# Minibinder variants against ribonuclease HII

The target is ribonuclease HII: MLVLGIDEAGRGACIGPMVIAGVLVRKQDEGRLKKLGVRDSKELSPSQRKRLAKEIEKIAKDIIIQKIGPCRIDAYRKEGINLNQLECMKFADIINLLSPDLAIVDCPQVSTGKFEKFLKKMLRVKTELKVENYAERWPAVAAASIIAKVKRDSEIEELKKKYGFRGSGYPGDPETQEWLENWIKNHKDFPDCVRKTWENVKELKKSRFSLLAWLKRI

The starting binder is: MKRIIVIDNIEIVPASEAPQDLGDEEYAVKITYQKRDDEDTDKYTDEIKYFPYSYFPAEILKLL

In silico complex, binder last:
Amino acid sequence: MLVLGIDEAGRGACIGPMVIAGVLVRKQDEGRLKKLGVRDSKELSPSQRKRLAKEIEKIAKDIIIQKIGPCRIDAYRKEGINLNQLECMKFADIINLLSPDLAIVDCPQVSTGKFEKFLKKMLRVKTELKVENYAERWPAVAAASIIAKVKRDSEIEELKKKYGFRGSGYPGDPETQEWLENWIKNHKDFPDCVRKTWENVKELKKSRFSLLAWLKRI
Amino acid sequence: MKRIIVIDNIEIVPASEAPQDLGDEEYAVKITYQKRDDEDTDKYTDEIKYFPYSYFPAEILKLL
């Protein structure tokens, strides 16, 4: 019996990709993941996550990682596809490729029934679904959360090297907000690593335009 | 067989976009991805592959 856990990292970030991971394990190996300390990625240090990711790679039968960059996220949103729908589409892709007996997914929205209904419509395989909020209690989902987080952190480190960016890439992070503010003071638009449809990003660009109009009157 | 695959994009395209002959297929599945074949290395190979739409989903993973 093959069990697939799916989770994402960076859904709410305004910088960098959203990363979705699927971790396919044999049912008998779920206990091994639990014994290694595979659990809620938020309770783990960056070094613990990185170490556990290597152990997960040794245990898993297959791992699929999807990177969805800011430009693509923005393009979907401009077409009227929200993040819940986008995640559902990408979860379906992983399930369709891996054809597990059971797929356990961390639901990004409150209504698990609506999410499951949409997900089933996109499946081309016979897979039993468990669609749950806080699904990280399942070892395969906790493993997916770790893989997704480690991959996203690596992508963010590359962006830090390329753009001199500091912080987590989230709107609520002061270092991220400060970098965005400094960038738009010196440039006409944000770089391609920024999700330009995010409200905090749109507000910063709007505020710069208003400030420039005011300065021109003085 | 253990695989780690980083998918950048999956899209359905006309079969005529494929560099190889897909026979009677009207559509192809185009996958843009990175693959690591050996756990002992952090090397990834960038790949773009086209598959007959009829292979999706069951046969494609075996061929990546």

All structures and binding changes here are computed predictions, not laboratory measurements.

## Ile7Gln/Leu61Trp

The binder's Ile7 pairs its backbone with target Ile65 and Lys67 and rests against Ile64 and Gln66, while its Leu61 touches target Leu98. What happens when they become glutamine and tryptophan?

The variant is predicted to bind far worse, so the starting design remains the baseline. No reliable binding arrangement emerges, and this step cannot separate the two mutations.

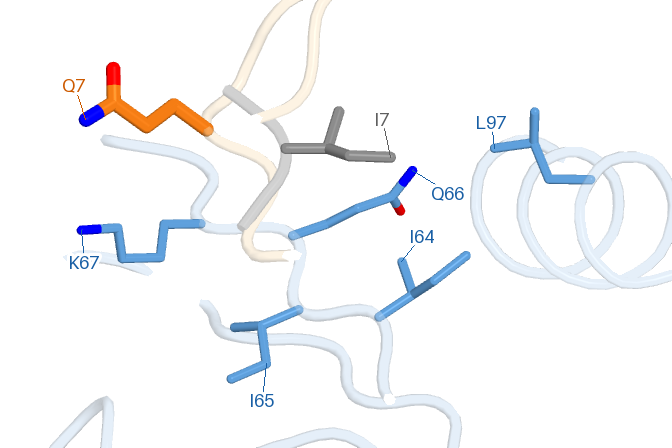
Ile7Gln near target Ile64, Ile65, Gln66 and Lys67, with the old side chain gray, the new one orange and target residues blue. Dashes in these pictures mark polar contacts in a single prediction; a bond that most other predictions lack is treated as absent in the text.

## Val6Leu/Gln34Phe

Binder Val6 sits against target Ile65, Lys67 and Lys151, and binder Gln34 grazes both lysines. How do leucine and phenylalanine fare at these strand positions?

The modelled interface deteriorates sharply, and the binder can no longer be placed with confidence. Two larger side chains may crowd the same patch.

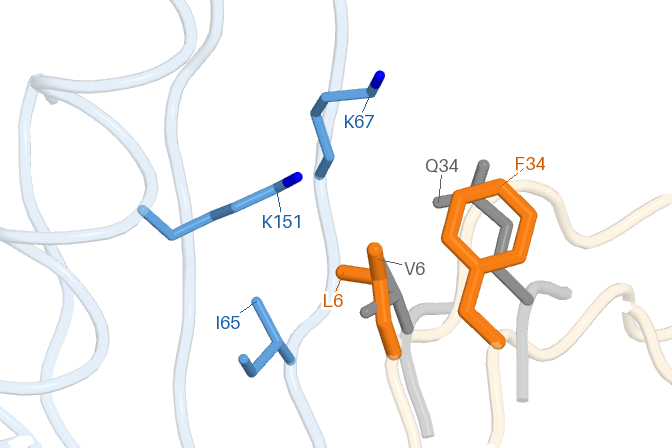
Val6Leu/Gln34Phe beside target Ile65, Lys67 and Lys151.

## Ile7Gln

What does glutamine alone do in place of binder Ile7, which lies against target Ile64 and Gln66?

It is predicted to impair binding severely, again leaving no dependable pose. Losing a nonpolar, strand-favoring side chain probably undermines both the packing and the backbone pairing.

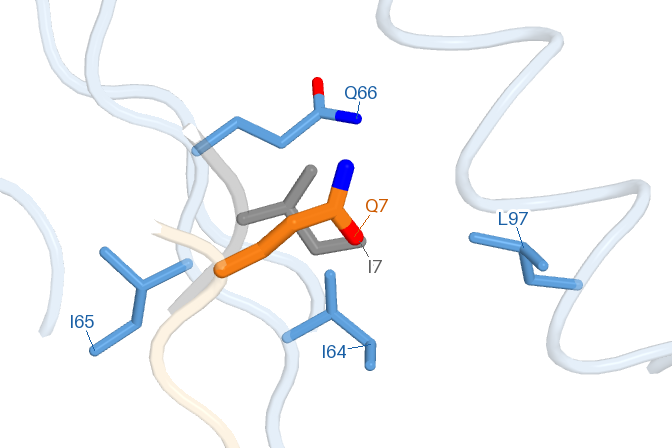
Ile7Gln among target Ile64, Ile65, Gln66 and Leu97.

## Lys2Gln/Pro57Tyr

The binder's loop residue Lys2 hydrogen-bonds to the backbone of target Lys58, and its helical Pro57 touches target Asn96 and Arg124. What follows from glutamine and tyrosine here?

Predicted binding is about the same, and the baseline stands. Gln2 only brushes the target, while Tyr57 meets target Asp93, Asn96 and Leu97. Binder Tyr53 and Phe56 stop packing against target Arg124, so gains and losses may cancel.

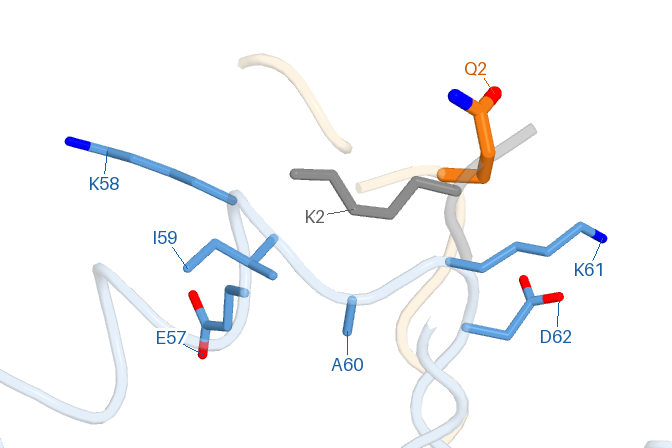
Lys2Gln alongside target Glu57 through Asp62.

## Ile5Leu

Binder Ile5 forms backbone hydrogen bonds with target Ile63 and Ile65. Does switching to leucine matter?

The modelled interface is essentially unchanged, and the mutation is not kept. Leu5 makes the same bonds, suggesting that this position contributes mainly through its backbone.

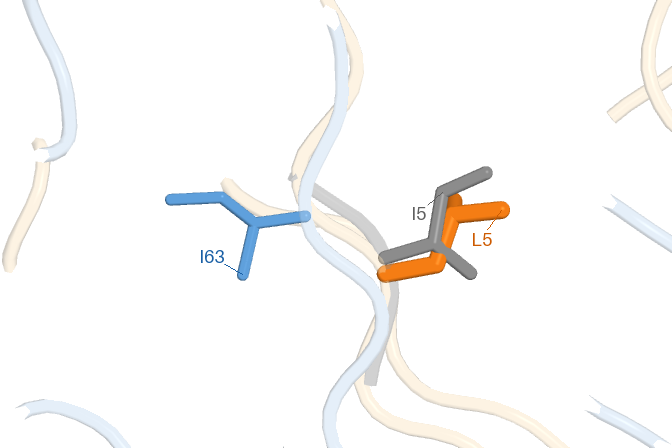
Ile5Leu next to target Ile63.

## Val6Tyr

How does tyrosine compare with binder Val6, which nestles against target Ile65, Lys67 and Lys151?

It is predicted to destabilize the complex greatly, so valine stays. There is no trustworthy pose to inspect, but the ring is probably too large for the site.

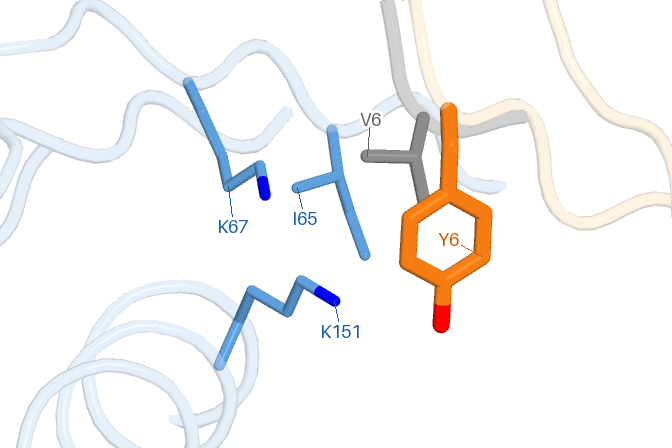
Val6Tyr with target Ile65, Lys67 and Lys151.

## Arg3Lys

The backbone of binder Arg3 hydrogen-bonds to target Asp62 and Ile63. What if this strand residue becomes lysine?

The mutation is predicted to improve binding and enters the baseline. Lys3 keeps those bonds and the positive charge. Binder Lys2 gains a hydrogen bond to the backbone of target Ala60 but stops packing against Lys58, and binder Tyr53 lets go of target Arg124. The smaller side chain may help this end of the strand settle.

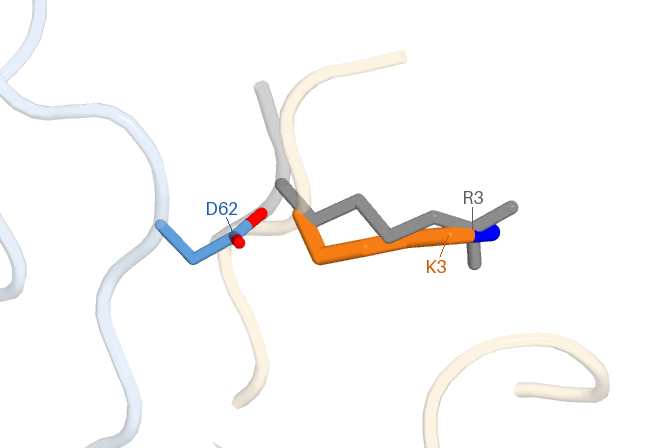
Arg3Lys beside target Asp62.

## Phe56Ser

In the baseline, binder Phe56 sits in a loop without any consistent target contact. What is the effect of serine?

This variant is predicted to bind better and becomes the baseline. Ser56 only skims target Arg124, and binder Ile60 loses its contact with target Leu97, so the contacts do not explain the gain.

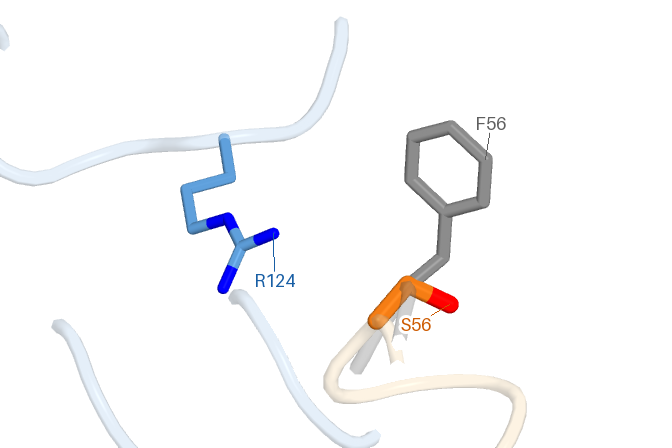
Phe56Ser near target Arg124.

## Lys3Met/Asp8Glu

Binder Lys3 leans on target Asp62, while binder Asp8 forms a salt bridge with target Lys67 and a backbone hydrogen bond to Arg72. What do methionine and glutamate bring?

Together they are predicted to diminish binding and are dropped. Met3 adds contact with target Ile64, and Glu8 keeps the salt bridge but loses the Arg72 bond. That loss, or the missing positive charge near Asp62, could be responsible.

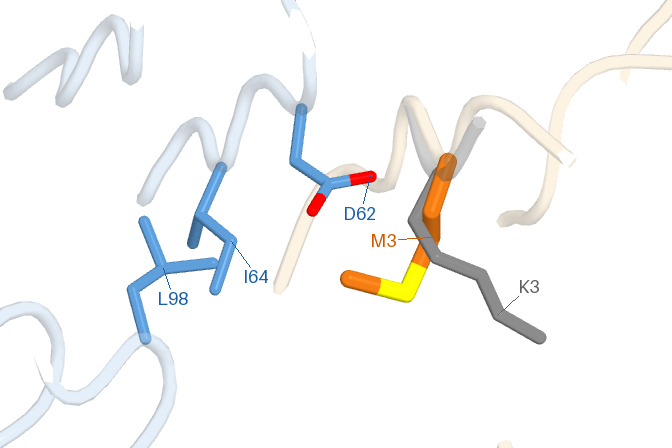
Lys3Met with target Asp62, Ile64 and Leu98.

## Lys3Phe

What if binder Lys3, beside target Asp62, changes to phenylalanine on its own?

Binding is predicted to be far worse, so lysine remains. Phe3 keeps the same contacts, though binder Asp8 loses its bond to target Arg72. An uncharged ring is plausibly a poor neighbor for the acidic Asp62.

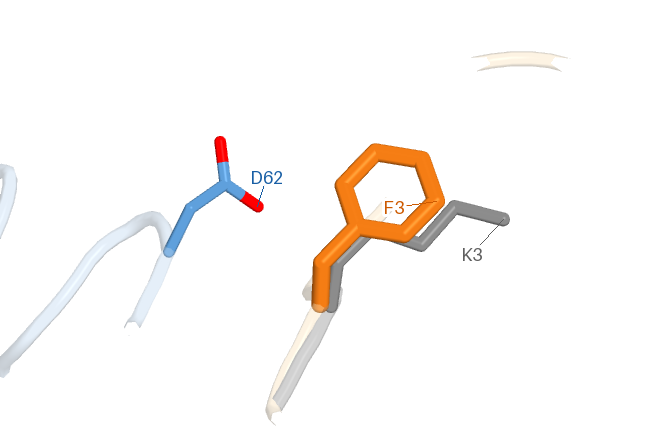
Lys3Phe next to target Asp62.

## Arg36Gln

Arg36, on the binder's second strand, makes a salt bridge with target Glu57. How does glutamine perform there?

The modelled interface deteriorates, and arginine is retained. Gln36 still hydrogen-bonds to Glu57, but binder Lys3 loses its hold on target Asp62 and Ile63. The charge pair may help anchor that end of the interface.

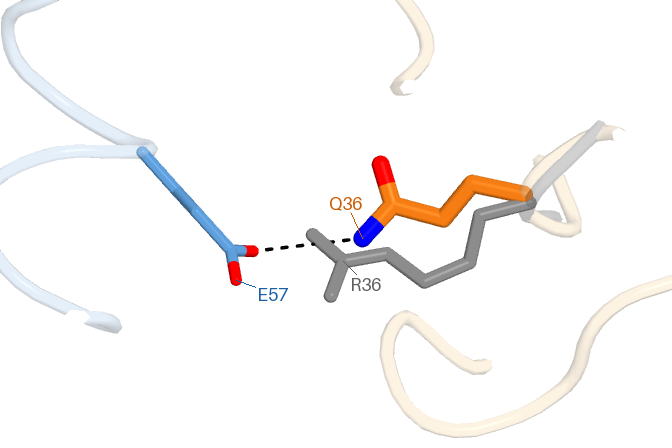
Arg36Gln and target Glu57.

## Pro57Thr

Binder Pro57 now rests on target Asn96, Leu97 and Arg124. What does threonine change?

It is predicted to impair binding and is set aside. Thr57 hydrogen-bonds to the backbone of Asn96 but leaves Arg124, and binder Leu61 parts from target Leu97. The new bond apparently does not repay the lost packing.

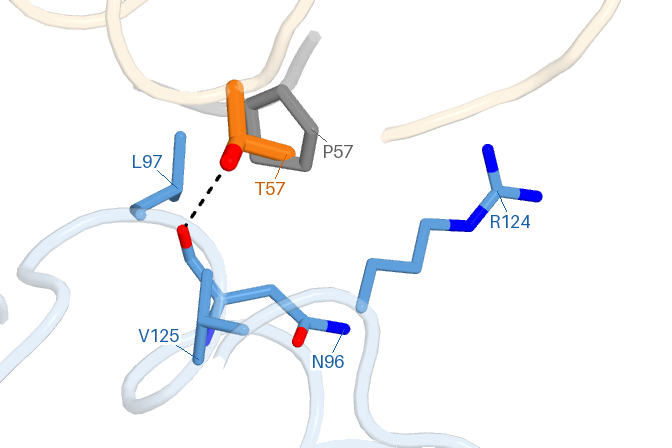
Pro57Thr among target Asn96, Leu97, Arg124 and Val125.

## Val6Leu/Ser56Ala

Binder Val6 touches target Ile65 and Lys151, and binder Ser56 just reaches target Arg124. Where do leucine and alanine lead?

The pair is predicted to destabilize the complex, so the baseline holds. Leu6 keeps valine's partners and Ala56 stays peripheral, but binder Asp8 loses its salt bridge to target Lys67. Extra bulk at position 6 would fit the earlier steps, although leucine is not tested alone.

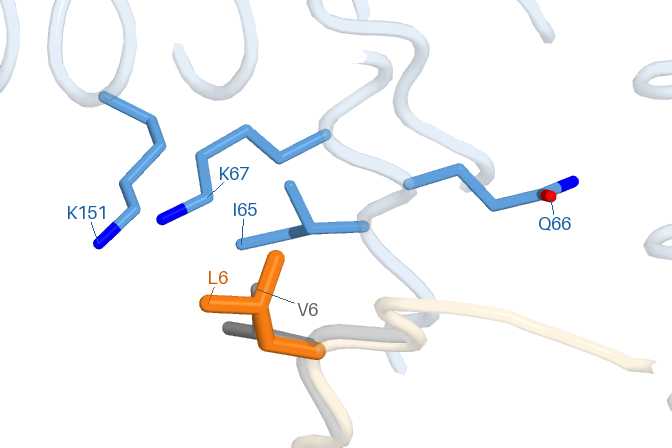
Val6Leu near target Ile65, Gln66, Lys67 and Lys151.

## Gln34Tyr/Leu61Ile

Binder Gln34 lightly touches target Lys67 and Lys151, and Leu61 in the binder's helix lies on target Leu97 and Leu98. What comes of tyrosine and isoleucine?

This combination is predicted to bind worse and is not carried forward. Tyr34 merely grazes Lys67, while Ile61 keeps only Leu97. Either the added ring or isoleucine's poorer fit in a helix might contribute.

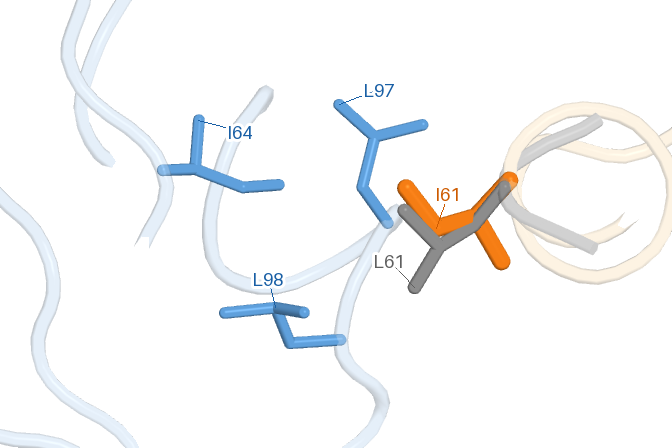
Leu61Ile with target Ile64, Leu97 and Leu98.

## Met1Glu/Leu61Gly

Binder Met1 hardly meets target Asp62, whereas binder Leu61 contacts target Leu97 and Leu98. How does the design respond to glutamate and glycine?

The two mutations are predicted to boost binding, and both join the baseline. Each new residue makes only glancing contact. Binder Val6, Ile7 and Ile60 gain packing against target Lys67, Gln66 and Leu97, respectively, while binder Pro57 leaves Leu97. Removing leucine may let the binder reseat, but neither mutation can be credited alone.

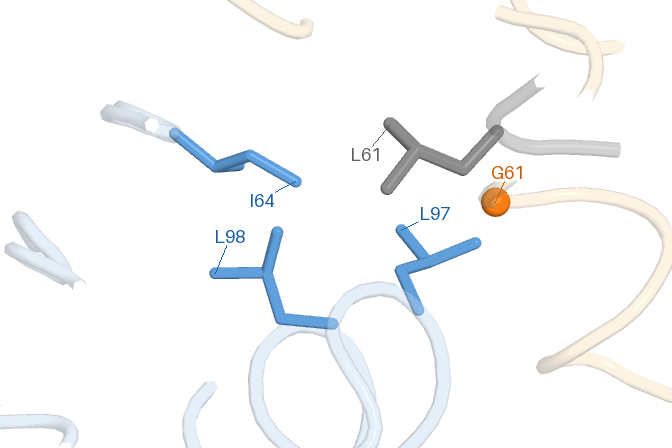
Leu61Gly beside target Ile64, Leu97 and Leu98.

## Asp38Pro

Binder Asp38 lies in a loop with no lasting target contact. Does proline make a difference?

Predicted binding hardly moves, and the baseline is kept. Pro38 also stays clear of the target. Binder Arg36 loses its salt bridge to target Glu57 and nears the like-charged Lys151, and the contacts do not explain why this is tolerated.

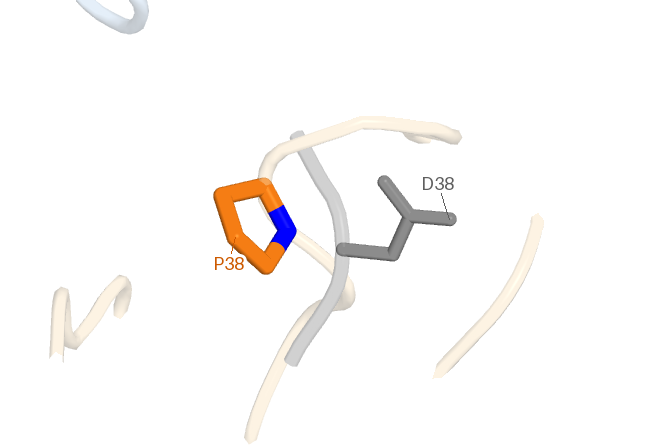
Asp38Pro, with no target residue close enough to draw.

## Lys3Tyr/Asp8Trp

Binder Lys3 adjoins target Asp62, and binder Asp8 engages target Lys67 and Arg72. What happens with tyrosine and tryptophan in their places?

The modelled interface deteriorates badly, and neither is adopted. Tyr3 adds contacts with target Ile64 and Leu98, while Trp8 lies against Lys67 without the salt bridge or the Arg72 bond. Added nonpolar contact seems a poor substitute for complementary charge.

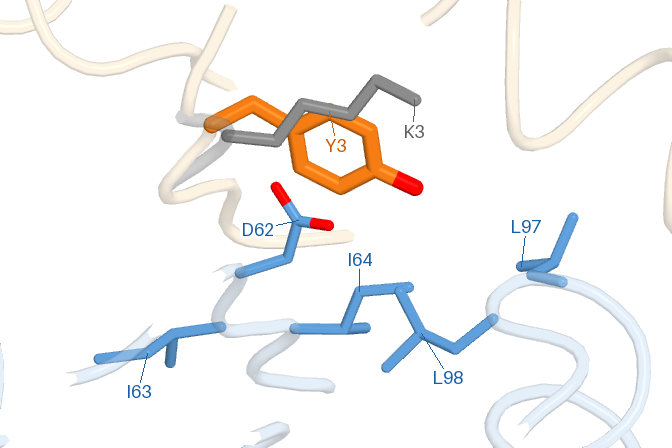
Lys3Tyr among target Asp62, Ile63, Ile64, Leu97 and Leu98.

## Met1Glu/Arg3Lys/Phe56Ser/Leu61Gly

The best design carries these mutations and is predicted to bind far better than the start, with a confidently modelled interface: EKKIIVIDNIEIVPASEAPQDLGDEEYAVKITYQKRDDEDTDKYTDEIKYFPYSYSPAEIGKLL

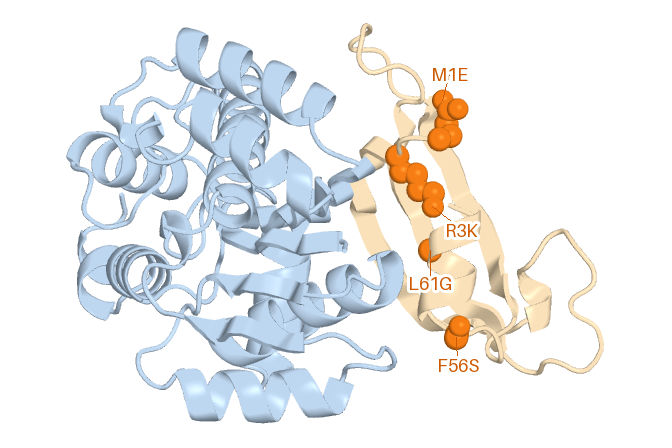
The whole final complex, with the target pale blue, the binder pale orange and the side chains that differ from the start as orange spheres.

What does this target want from a binder?

The predictions favor a binder strand whose positions 3, 5 and 7 pair with the target backbone at Ile63, Ile65 and Lys67. They prefer compact valine at 6 and nonpolar isoleucine at 7, while 5 accepts isoleucine or leucine.

Around this core they favor complementary charges: lysine at binder position 3 near target Asp62, aspartate at 8 for target Lys67 and Arg72, and arginine at 36 facing target Glu57, though that salt bridge is not always needed. In the binder's helix, Pro57 and Ile60 cover target Asn96, Leu97 and Arg124. Serine is preferred to phenylalanine at 56, and glycine suits 61, at least alongside glutamate at 1.

The predictions argue against aromatic rings at 3 or 6, glutamine at 7 or 36, and threonine at 57. Replacing binder Asp8 or putting a ring at 34 also looks unfavorable, though only paired mutations support this.